# Reading a Minibinder Interface, Mutation by Mutation

The target is an aspartate/homoserine dehydrogenase NAD-binding domain-containing protein from Gammaproteobacteria.

Target sequence: MADDTVNGDIRVALVGLGEIGELFAEMLLEQTQVKNAPVKIVAVADRHLDSPIALGFAQNNIPVFEDALDLVDLGDKVDIIFNLTENPSVDVSMNLRLMKNKNRHTVIVPVMVAKLLQVFFAD

Starting binder, a 92-residue minibinder: QESSKERRKKLAAEILQNLQEAEKNIESSDDSEEEELAIATSEYVRALEALLEIFFAFKGLKPNKKKIEELAQELLNNENFLEALEKALKNQ

Everything said here about structure or binding comes from computational prediction; nothing was measured in a laboratory.

## 1. Positions 43, 82 and 86

The first variant carries E to R at position 43 (helix 2), L to I at position 82 and E to M at position 86 (both helix 4). In the starting design, binder E43 hydrogen-bonds to target N95 and lies against it, L82 rests on target F120, and E86 only grazes F120. True or false: this variant binds the target less tightly than the running best, here the starting design, does.

Prediction: False; binding is roughly equal. The running best is unchanged. R43 still lies against N95 but without the hydrogen bond, and I82 has no lasting contact. M86 now sits against F120. Elsewhere, binder S4 loses its hydrogen bond to target D123, and binder Y44 loses target P110. Perhaps the new greasy contact from M86 offsets these losses, though the three mutations cannot be separated.

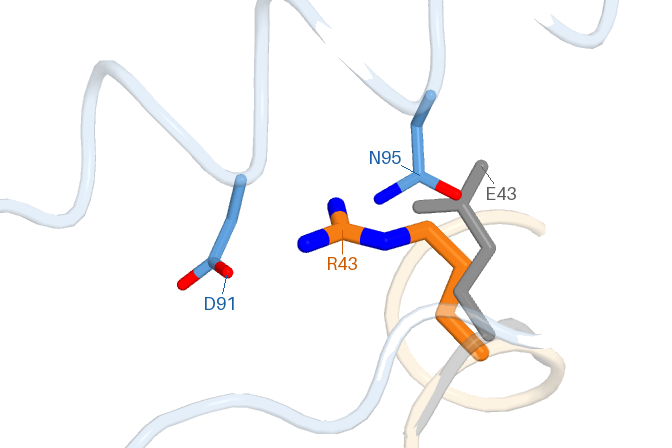
Close-up of E to R at position 43, with the old side chain in grey, the new one in orange and target residues D91 and N95 in blue. These views use one predicted model apiece and draw its polar contacts as dashes; a bond that most other predictions lack is treated as absent in the text.

## 2. Position 54

Binder I54 sits in helix 2 and fills a greasy pocket formed by target I10, V39, I80 and L117. The variant has one mutation, I to F at position 54. Comment on whether it favours or disfavours binding to the target.

Prediction: It disfavours binding, and by a wide margin. The running best is unchanged. The model no longer places the binder on the target with confidence, so there are no new contacts to read. Phenylalanine is as greasy as isoleucine but larger, so a likely reason is that the pocket has no room for the ring.

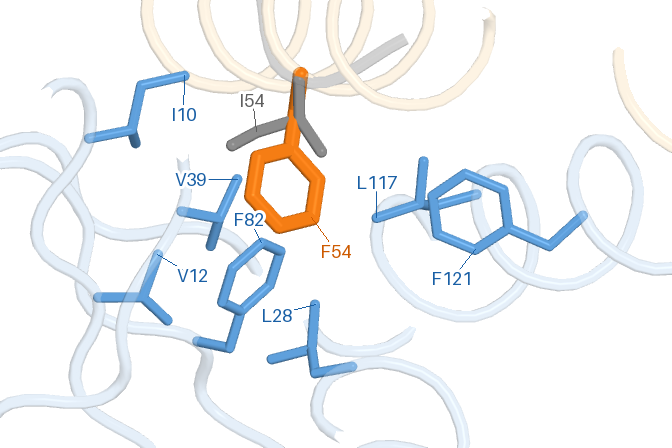
Close-up of I to F at position 54, with target residues including I10, V39, F82 and L117.

## 3. Positions 15, 59 and 85

This variant combines I to R at position 15 (helix 1), K to Y at position 59 (helix 2) and L to F at position 85 (helix 4). Binder I15 nestles among target M112, V113 and L116; K59 lies against target F121; L85 touches target F120. If you have time, could you check for me whether the trio gives the target a stronger partner than the running best?

Prediction: No, a much weaker one. None of the three is kept. The pose loses its confidence, so the new side chains' contacts cannot be described. The likeliest culprit is R15, which would put a positive charge among greasy target residues, but no variant tests it apart from the other two.

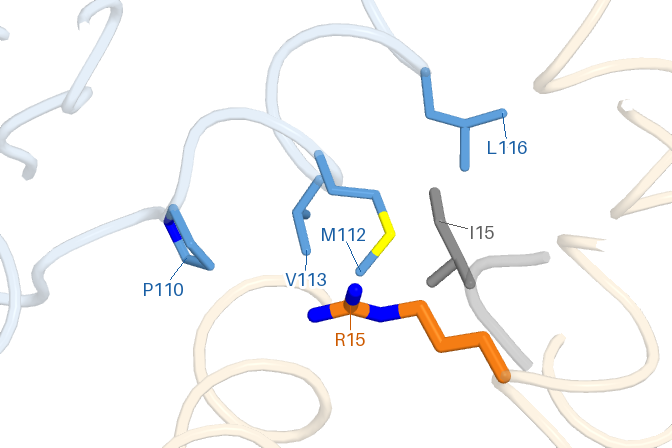
Close-up of I to R at position 15, the variant laid onto the earlier design's pose, with target residues P110, M112, V113 and L116.

## 4. Position 62

Binder K62 lies in the loop after helix 2, where its side chain hydrogen-bonds to the backbone of target G8. The single mutation is K to R at position 62. True or false: it would boost the binder's affinity for the target.

Prediction: True, affinity goes up. The mutation is kept, and this variant becomes the running best. R62 keeps the hydrogen bond to the G8 backbone and also lies against target I10 and P38. Two contacts disappear elsewhere: binder S4's hydrogen bond to target D123 and binder E53's contact with I10. Arginine is a larger side chain than lysine with the same positive charge, so the extra surface it covers probably accounts for the gain.

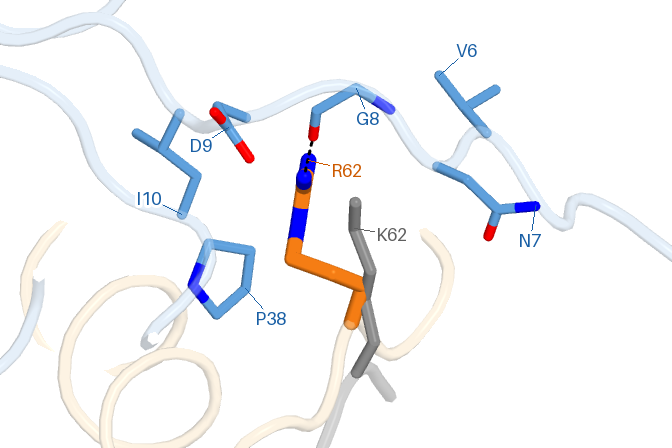
Close-up of K to R at position 62, with target residues including G8, D9, I10 and P38.

## 5. Positions 14, 50 and 59

Three mutations arrive together: E to L at position 14 (helix 1), A to S at position 50 and K to R at position 59 (both helix 2). In the running best, binder E14 lies against target M112, A50 fits against target I80 and V107, and K59 has no lasting contact. Could you give me your best estimate of whether the trio strengthens, weakens or preserves binding to the target?

Prediction: Weakens, by this estimate, and severely. The running best is unchanged. With no trustworthy pose, the new contacts are unknown. S50 would bring a polar group to a greasy spot, which may contribute, but the three effects cannot be told apart.

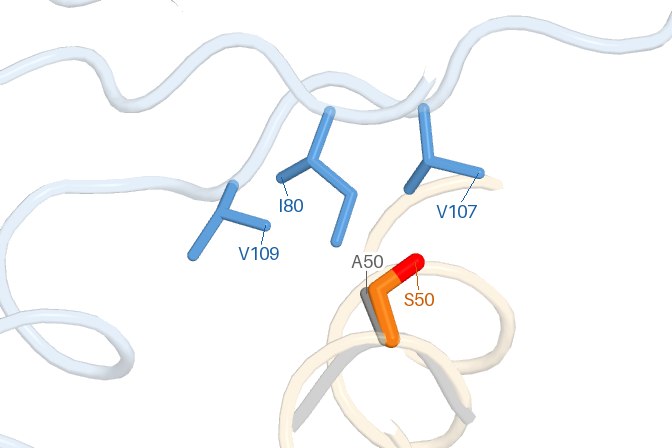
Close-up of A to S at position 50, with target residues I80, V107 and V109.

## 6. Positions 46, 55 and 57

All three mutations here are in helix 2: R to Y at position 46, F to A at position 55 and A to G at position 57. Binder R46 hydrogen-bonds to the backbone of target R104 and H105 and rests on V107. Binder F55 covers target L117, F120 and F121, and A57 touches target P38. True or false: this variant binds the target less tightly than the running best does.

Prediction: True, it binds far less tightly. The running best is unchanged. Confidence in the pose is lost again. The trio removes a charged side chain and an aromatic ring at once, and losing both together may be too much; which matters more is not resolved here.

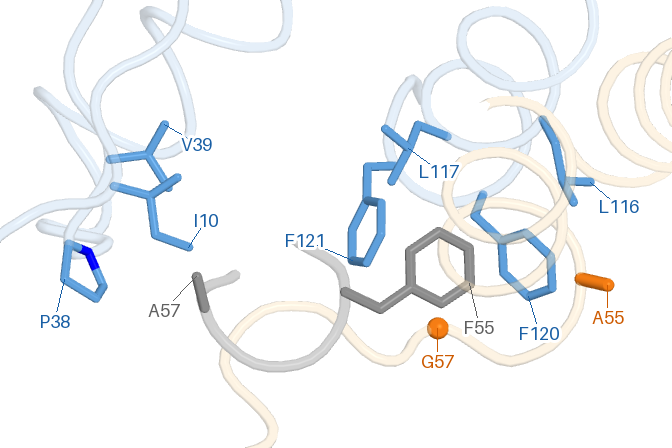
Close-up of F to A at position 55 and A to G at position 57, the variant laid onto the earlier design's pose, with target residues including P38, L117, F120 and F121.

## 7. Positions 43, 51 and 55

Helix 2 again takes three mutations: E to N at position 43, L to F at position 51 and F to V at position 55. Binder E43 lies against target N95 without a hydrogen bond, L51 touches target V113 and L117, and F55 covers target L117, F120 and F121. Comment on whether the trio favours or disfavours binding to the target.

Prediction: It favours binding. All three mutations are kept in a new running best. N43 hydrogen-bonds to N95, F51 adds target L116 to its contacts, and V55 keeps only F121. Binder E53 regains I10 and K59 regains F121, while E86 loses F120. The better polar match at 43 and the larger greasy surface at 51 may outweigh the smaller side chain at 55, though none of the three is tested alone.

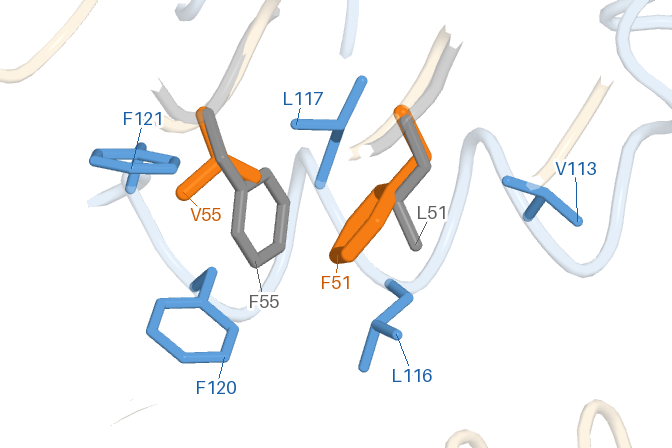
Close-up of L to F at position 51 and F to V at position 55, with target residues V113, L116, L117, F120 and F121.

## 8. Position 4

Binder S4, near the start of helix 1, only grazes target V119 in the running best. The mutation is S to K at position 4. If you have time, could you check for me whether it gives the target a stronger partner than the running best?

Prediction: No, an equivalent one. The serine stays. K4 does form a salt bridge with target D123, as opposite charges can, but binder R8 loses its contact with target L116. One inference is that the salt bridge adds little at this edge of the interface, or that the loss at R8 cancels it.

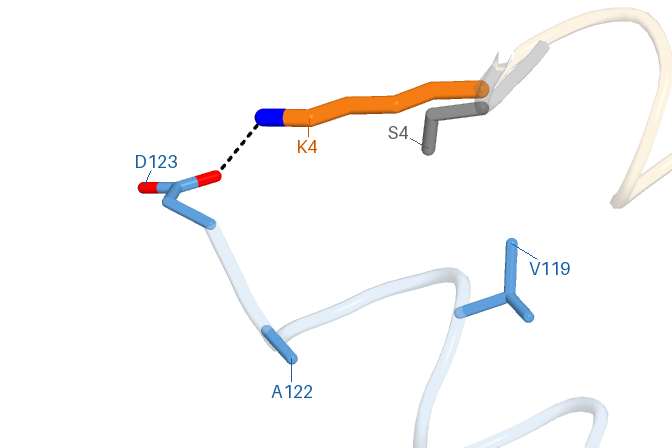
Close-up of S to K at position 4, with target residues V119, A122 and D123.

## 9. Position 46

Binder R46 in helix 2 still hydrogen-bonds to the backbone of target R104 and H105 and lies against V107. This time the mutation is R to H at position 46, on its own. True or false: it would boost the binder's affinity for the target.

Prediction: False; affinity stays level. The arginine stays. H46 makes no hydrogen bond and scarcely reaches V107, and binder N43 also loses its hydrogen bond to target N95. With so much contact gone, a drop might be expected, and the contacts do not explain why none is predicted.

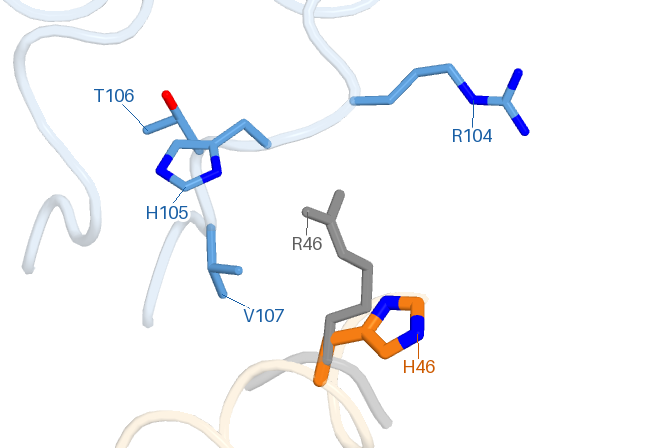
Close-up of R to H at position 46, with target residues R104, H105, T106 and V107.

## 10. Position 8

Binder R8 in helix 1 lies across target L116, V119 and F120. The mutation is R to I at position 8. Could you give me your best estimate of whether it strengthens, weakens or preserves binding to the target?

Prediction: Preserves it, by this estimate. The running best is unchanged. I8 touches the same three target residues. Binder A47 gains target P110, while N43 loses its hydrogen bond to N95. Since a greasy side chain can stand in for the charged one, R8's positive charge probably contributes little in this version of the binder.

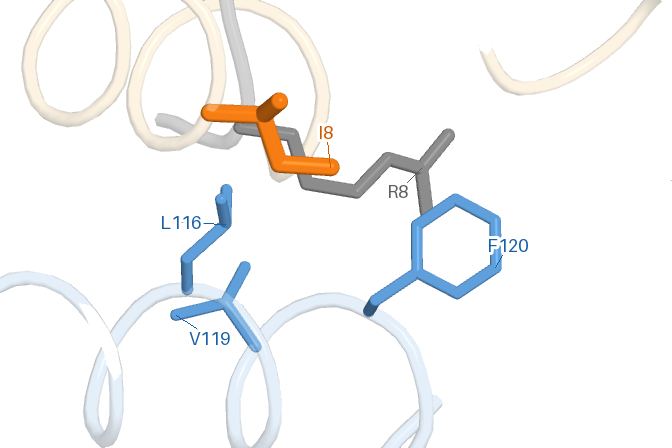
Close-up of R to I at position 8, with target residues L116, V119 and F120.

## 11. Positions 8 and 51

Two mutations come together: R to H at position 8 in helix 1 and F to Y at position 51 in helix 2. Binder R8 covers target L116, V119 and F120; F51 covers target V113, L116 and L117. True or false: this variant binds the target less tightly than the running best does.

Prediction: False; it binds more tightly. Both mutations are kept in a new running best. Yet H8 gives up V119 and Y51 gives up V113. Binder V55 exchanges F121 for F120, R62 regains P38, A57 loses P38, and F58 loses target M27. This tally does not explain the gain, and the pair does not show which mutation matters.

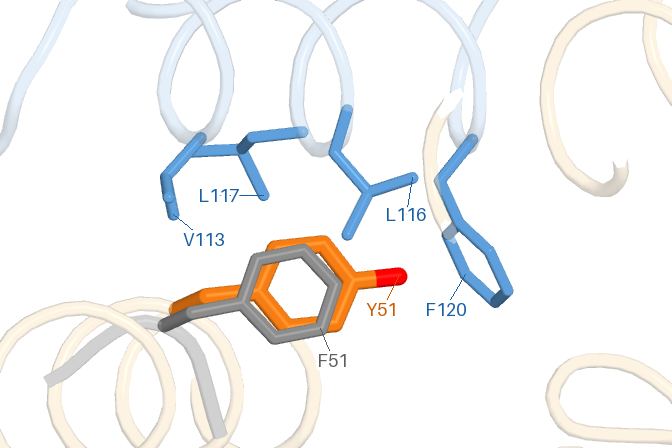
Close-up of F to Y at position 51, with target residues V113, L116, L117 and F120.

## 12. Position 41

Binder T41, near the start of helix 2, has no lasting contact with the target. The mutation is T to I at position 41. Comment on whether it favours or disfavours binding to the target.

Prediction: It favours binding. The mutation is kept, giving a new running best. I41 does not touch the target either; the one change is that binder F81, in helix 4, now reaches target L116. Any benefit is therefore indirect, perhaps through the binder's own packing, but the contacts do not settle it.

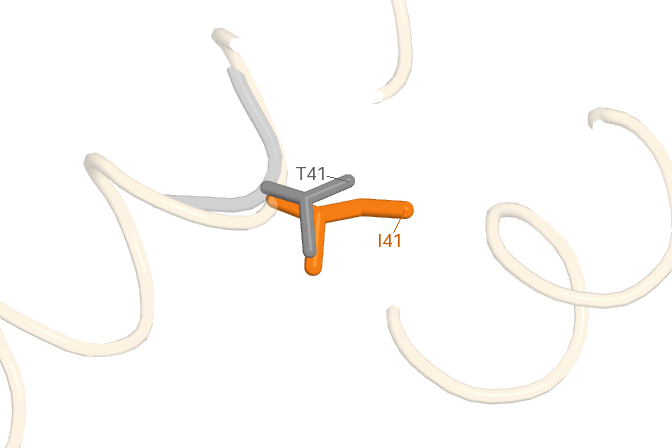
Close-up of T to I at position 41, with no target residue close enough to be drawn.

## 13. Position 51

In the running best, binder Y51 in helix 2 touches target V113, L116 and L117. The mutation is Y to F at position 51, which removes only a hydroxyl group. If you have time, could you check for me whether it gives the target a stronger partner than the running best?

Prediction: No, a much weaker one. The tyrosine stays. F51 touches the same three residues. Around it, binder S4 loses target A122, R7 loses V119, and H8 exchanges L116 for V119, while V55 gains F121 and A57 gains P38. The hydroxyl seems to matter now that H8 is present, but the contacts do not show how.

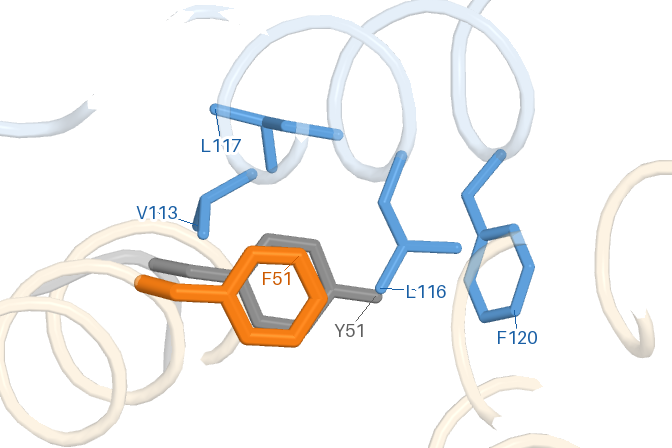
Close-up of Y to F at position 51, with target residues V113, L116, L117 and F120.

## 14. Position 8

Binder H8 in helix 1 lies against target L116 and F120. The mutation is H to R at position 8, restoring the starting residue while Y51 remains. True or false: it would boost the binder's affinity for the target.

Prediction: False; affinity goes down, and by a large amount. The histidine stays. R8 actually touches more of the target, adding V119, and binder A57 gains P38. Against that, S4 loses A122 and L82 loses F120. Contact count is a poor guide here; one inference is that the larger, charged arginine suits its surroundings less well once Y51 is in place.

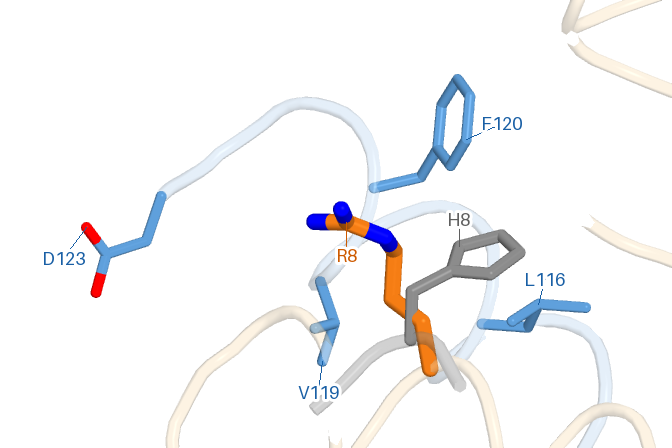
Close-up of H to R at position 8, with target residues L116, V119, F120 and D123.

## 15. Positions 12, 47 and 54

This variant joins A to G at position 12 (helix 1) with A to G at position 47 and I to L at position 54 (both helix 2). Binder A12 just grazes target L116, A47 lies against target V109, P110 and V113, and I54 fills the pocket of I10, V39, I80 and L117. Could you give me your best estimate of whether the trio strengthens, weakens or preserves binding to the target?

Prediction: Strengthens, by this estimate. All three mutations are kept in a new running best. L54 holds every earlier contact and adds target F82, while G47 has only light contacts and G12 is much as before. Binder I39 gains N95, V55 gains F121 and F58 gains M27; S4 loses A122. Leucine is the same size as isoleucine but differently shaped, and may fill the pocket better, though the glycines' share is unknown.

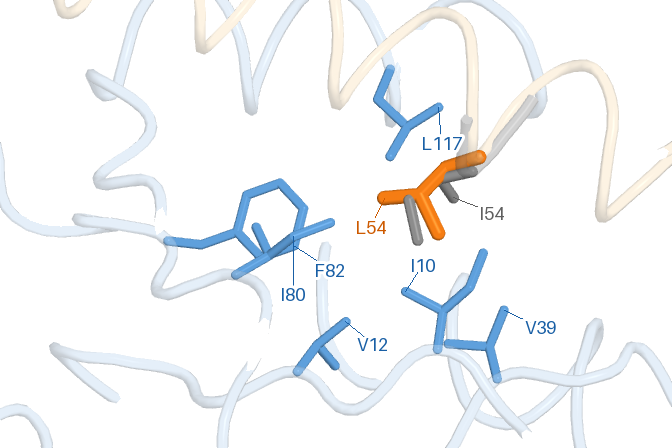
Close-up of I to L at position 54, with target residues including I10, V39, I80, F82 and L117.

## 16. Positions 8 and 51

Two mutations are made at once: H to R at position 8 and Y to F at position 51. Binder H8 touches target L116 and F120; Y51 touches V113, L116 and L117. True or false: this variant binds the target less tightly than the running best does.

Prediction: True, it binds less tightly. The running best is unchanged. R8 exchanges L116 for V119, and F51 adds F120 to its three contacts. The contacts are no poorer, so they do not explain the drop; the H8 and Y51 pair simply appears to suit this binder better.

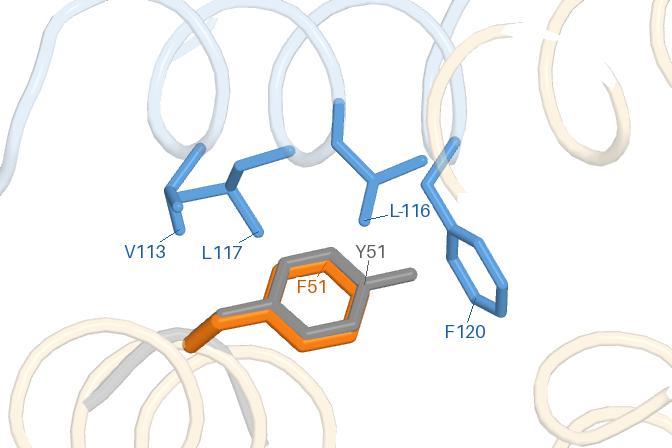
Close-up of Y to F at position 51, with target residues V113, L116, L117 and F120.

## 17. Position 8

Now H to R at position 8 is made alone in the running best, with Y51 left in place. Binder H8 touches target L116 and F120. Comment on whether the mutation favours or disfavours binding to the target.

Prediction: It disfavours binding, strongly. The histidine stays. R8 covers L116, V119 and F120, binder I39 gains target V92, and L89 gains F120, but F58 loses M27 and L82 loses F120. The drop is larger than when F51 accompanies R8, which suggests that arginine at 8 fits worse beside tyrosine at 51 than beside phenylalanine.

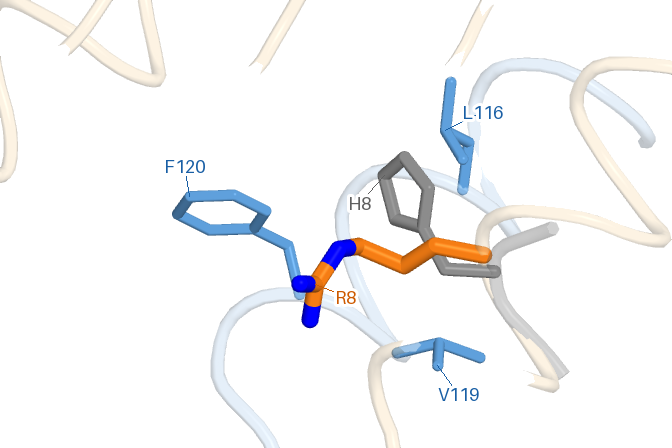
Close-up of H to R at position 8, with target residues L116, V119 and F120.

## 18. Position 4

The side chain of binder S4 hydrogen-bonds to the backbone of target A122 in the running best. The mutation is S to K at position 4. If you have time, could you check for me whether it gives the target a stronger partner than the running best?

Prediction: No, an equivalent one. The serine stays. K4 lies against V119 instead of making the hydrogen bond, and binder F58 loses M27. One edge contact seems to be exchanged for another at little net cost.

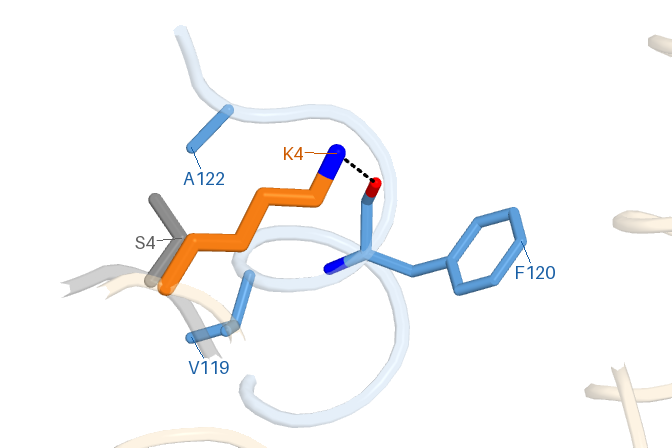
Close-up of S to K at position 4, with target residues V119, F120 and A122.

## The final design

The overall best is the variant that brought in G12, G47 and L54, on top of the mutations kept before it. It is predicted to bind far better than the starting design, with a confident interface.

Final binder sequence: QESSKERHKKLGAEILQNLQEAEKNIESSDDSEEEELAIAISNYVRGLEAYLELVFAFKGLRPNKKKIEELAQELLNNENFLEALEKALKNQ

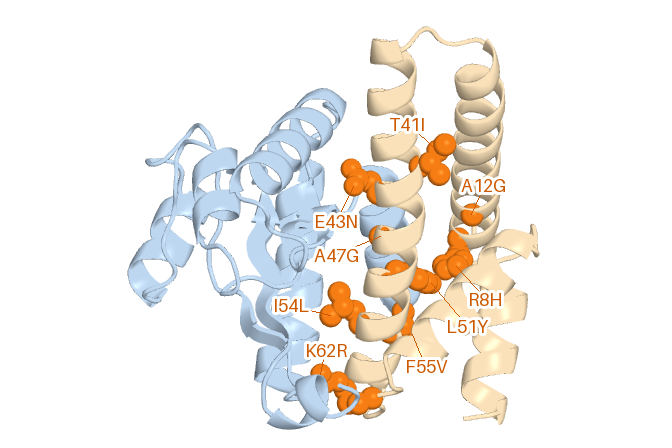
The whole final complex, with the target in pale blue, the binder in pale orange and the side chains that differ from the start as orange spheres.

## What this target wants from a binder

The predictions favour a greasy core with a few polar contacts at its rim. Binder helices 1 and 2 carry most of it, with helix 4 adding contacts to target F120 and L116.

Position 54 needs a branched aliphatic side chain for the pocket of target I10, V39, I80, F82 and L117. Isoleucine works, leucine sits in the best design, and phenylalanine alone is predicted to ruin binding. Position 15 faces target M112, V113 and L116, where a greasy residue looks sensible; arginine appears only in a failed trio, so the warning against charge there is provisional.

Positions 8 and 51 should be chosen together. Histidine with tyrosine is the favoured pair, and changing either one alone is predicted to cost a great deal. Position 55 accepts valine within a successful trio, while alanine appears only in a failed one.

At the rim, arginine at 62 has the clearest support: it was tested alone, and it pairs a hydrogen bond to the G8 backbone with contact to I10. Asparagine at 43 can hydrogen-bond to target N95, but it arrived with other mutations. Position 46 tolerates histidine in place of arginine, and position 4 accepts serine or lysine, so neither looks decisive.

Two cautions remain. Isoleucine at 41 helps without touching the target, so residues outside the interface deserve attention. And more contacts do not guarantee a better prediction, as arginine at 8 shows.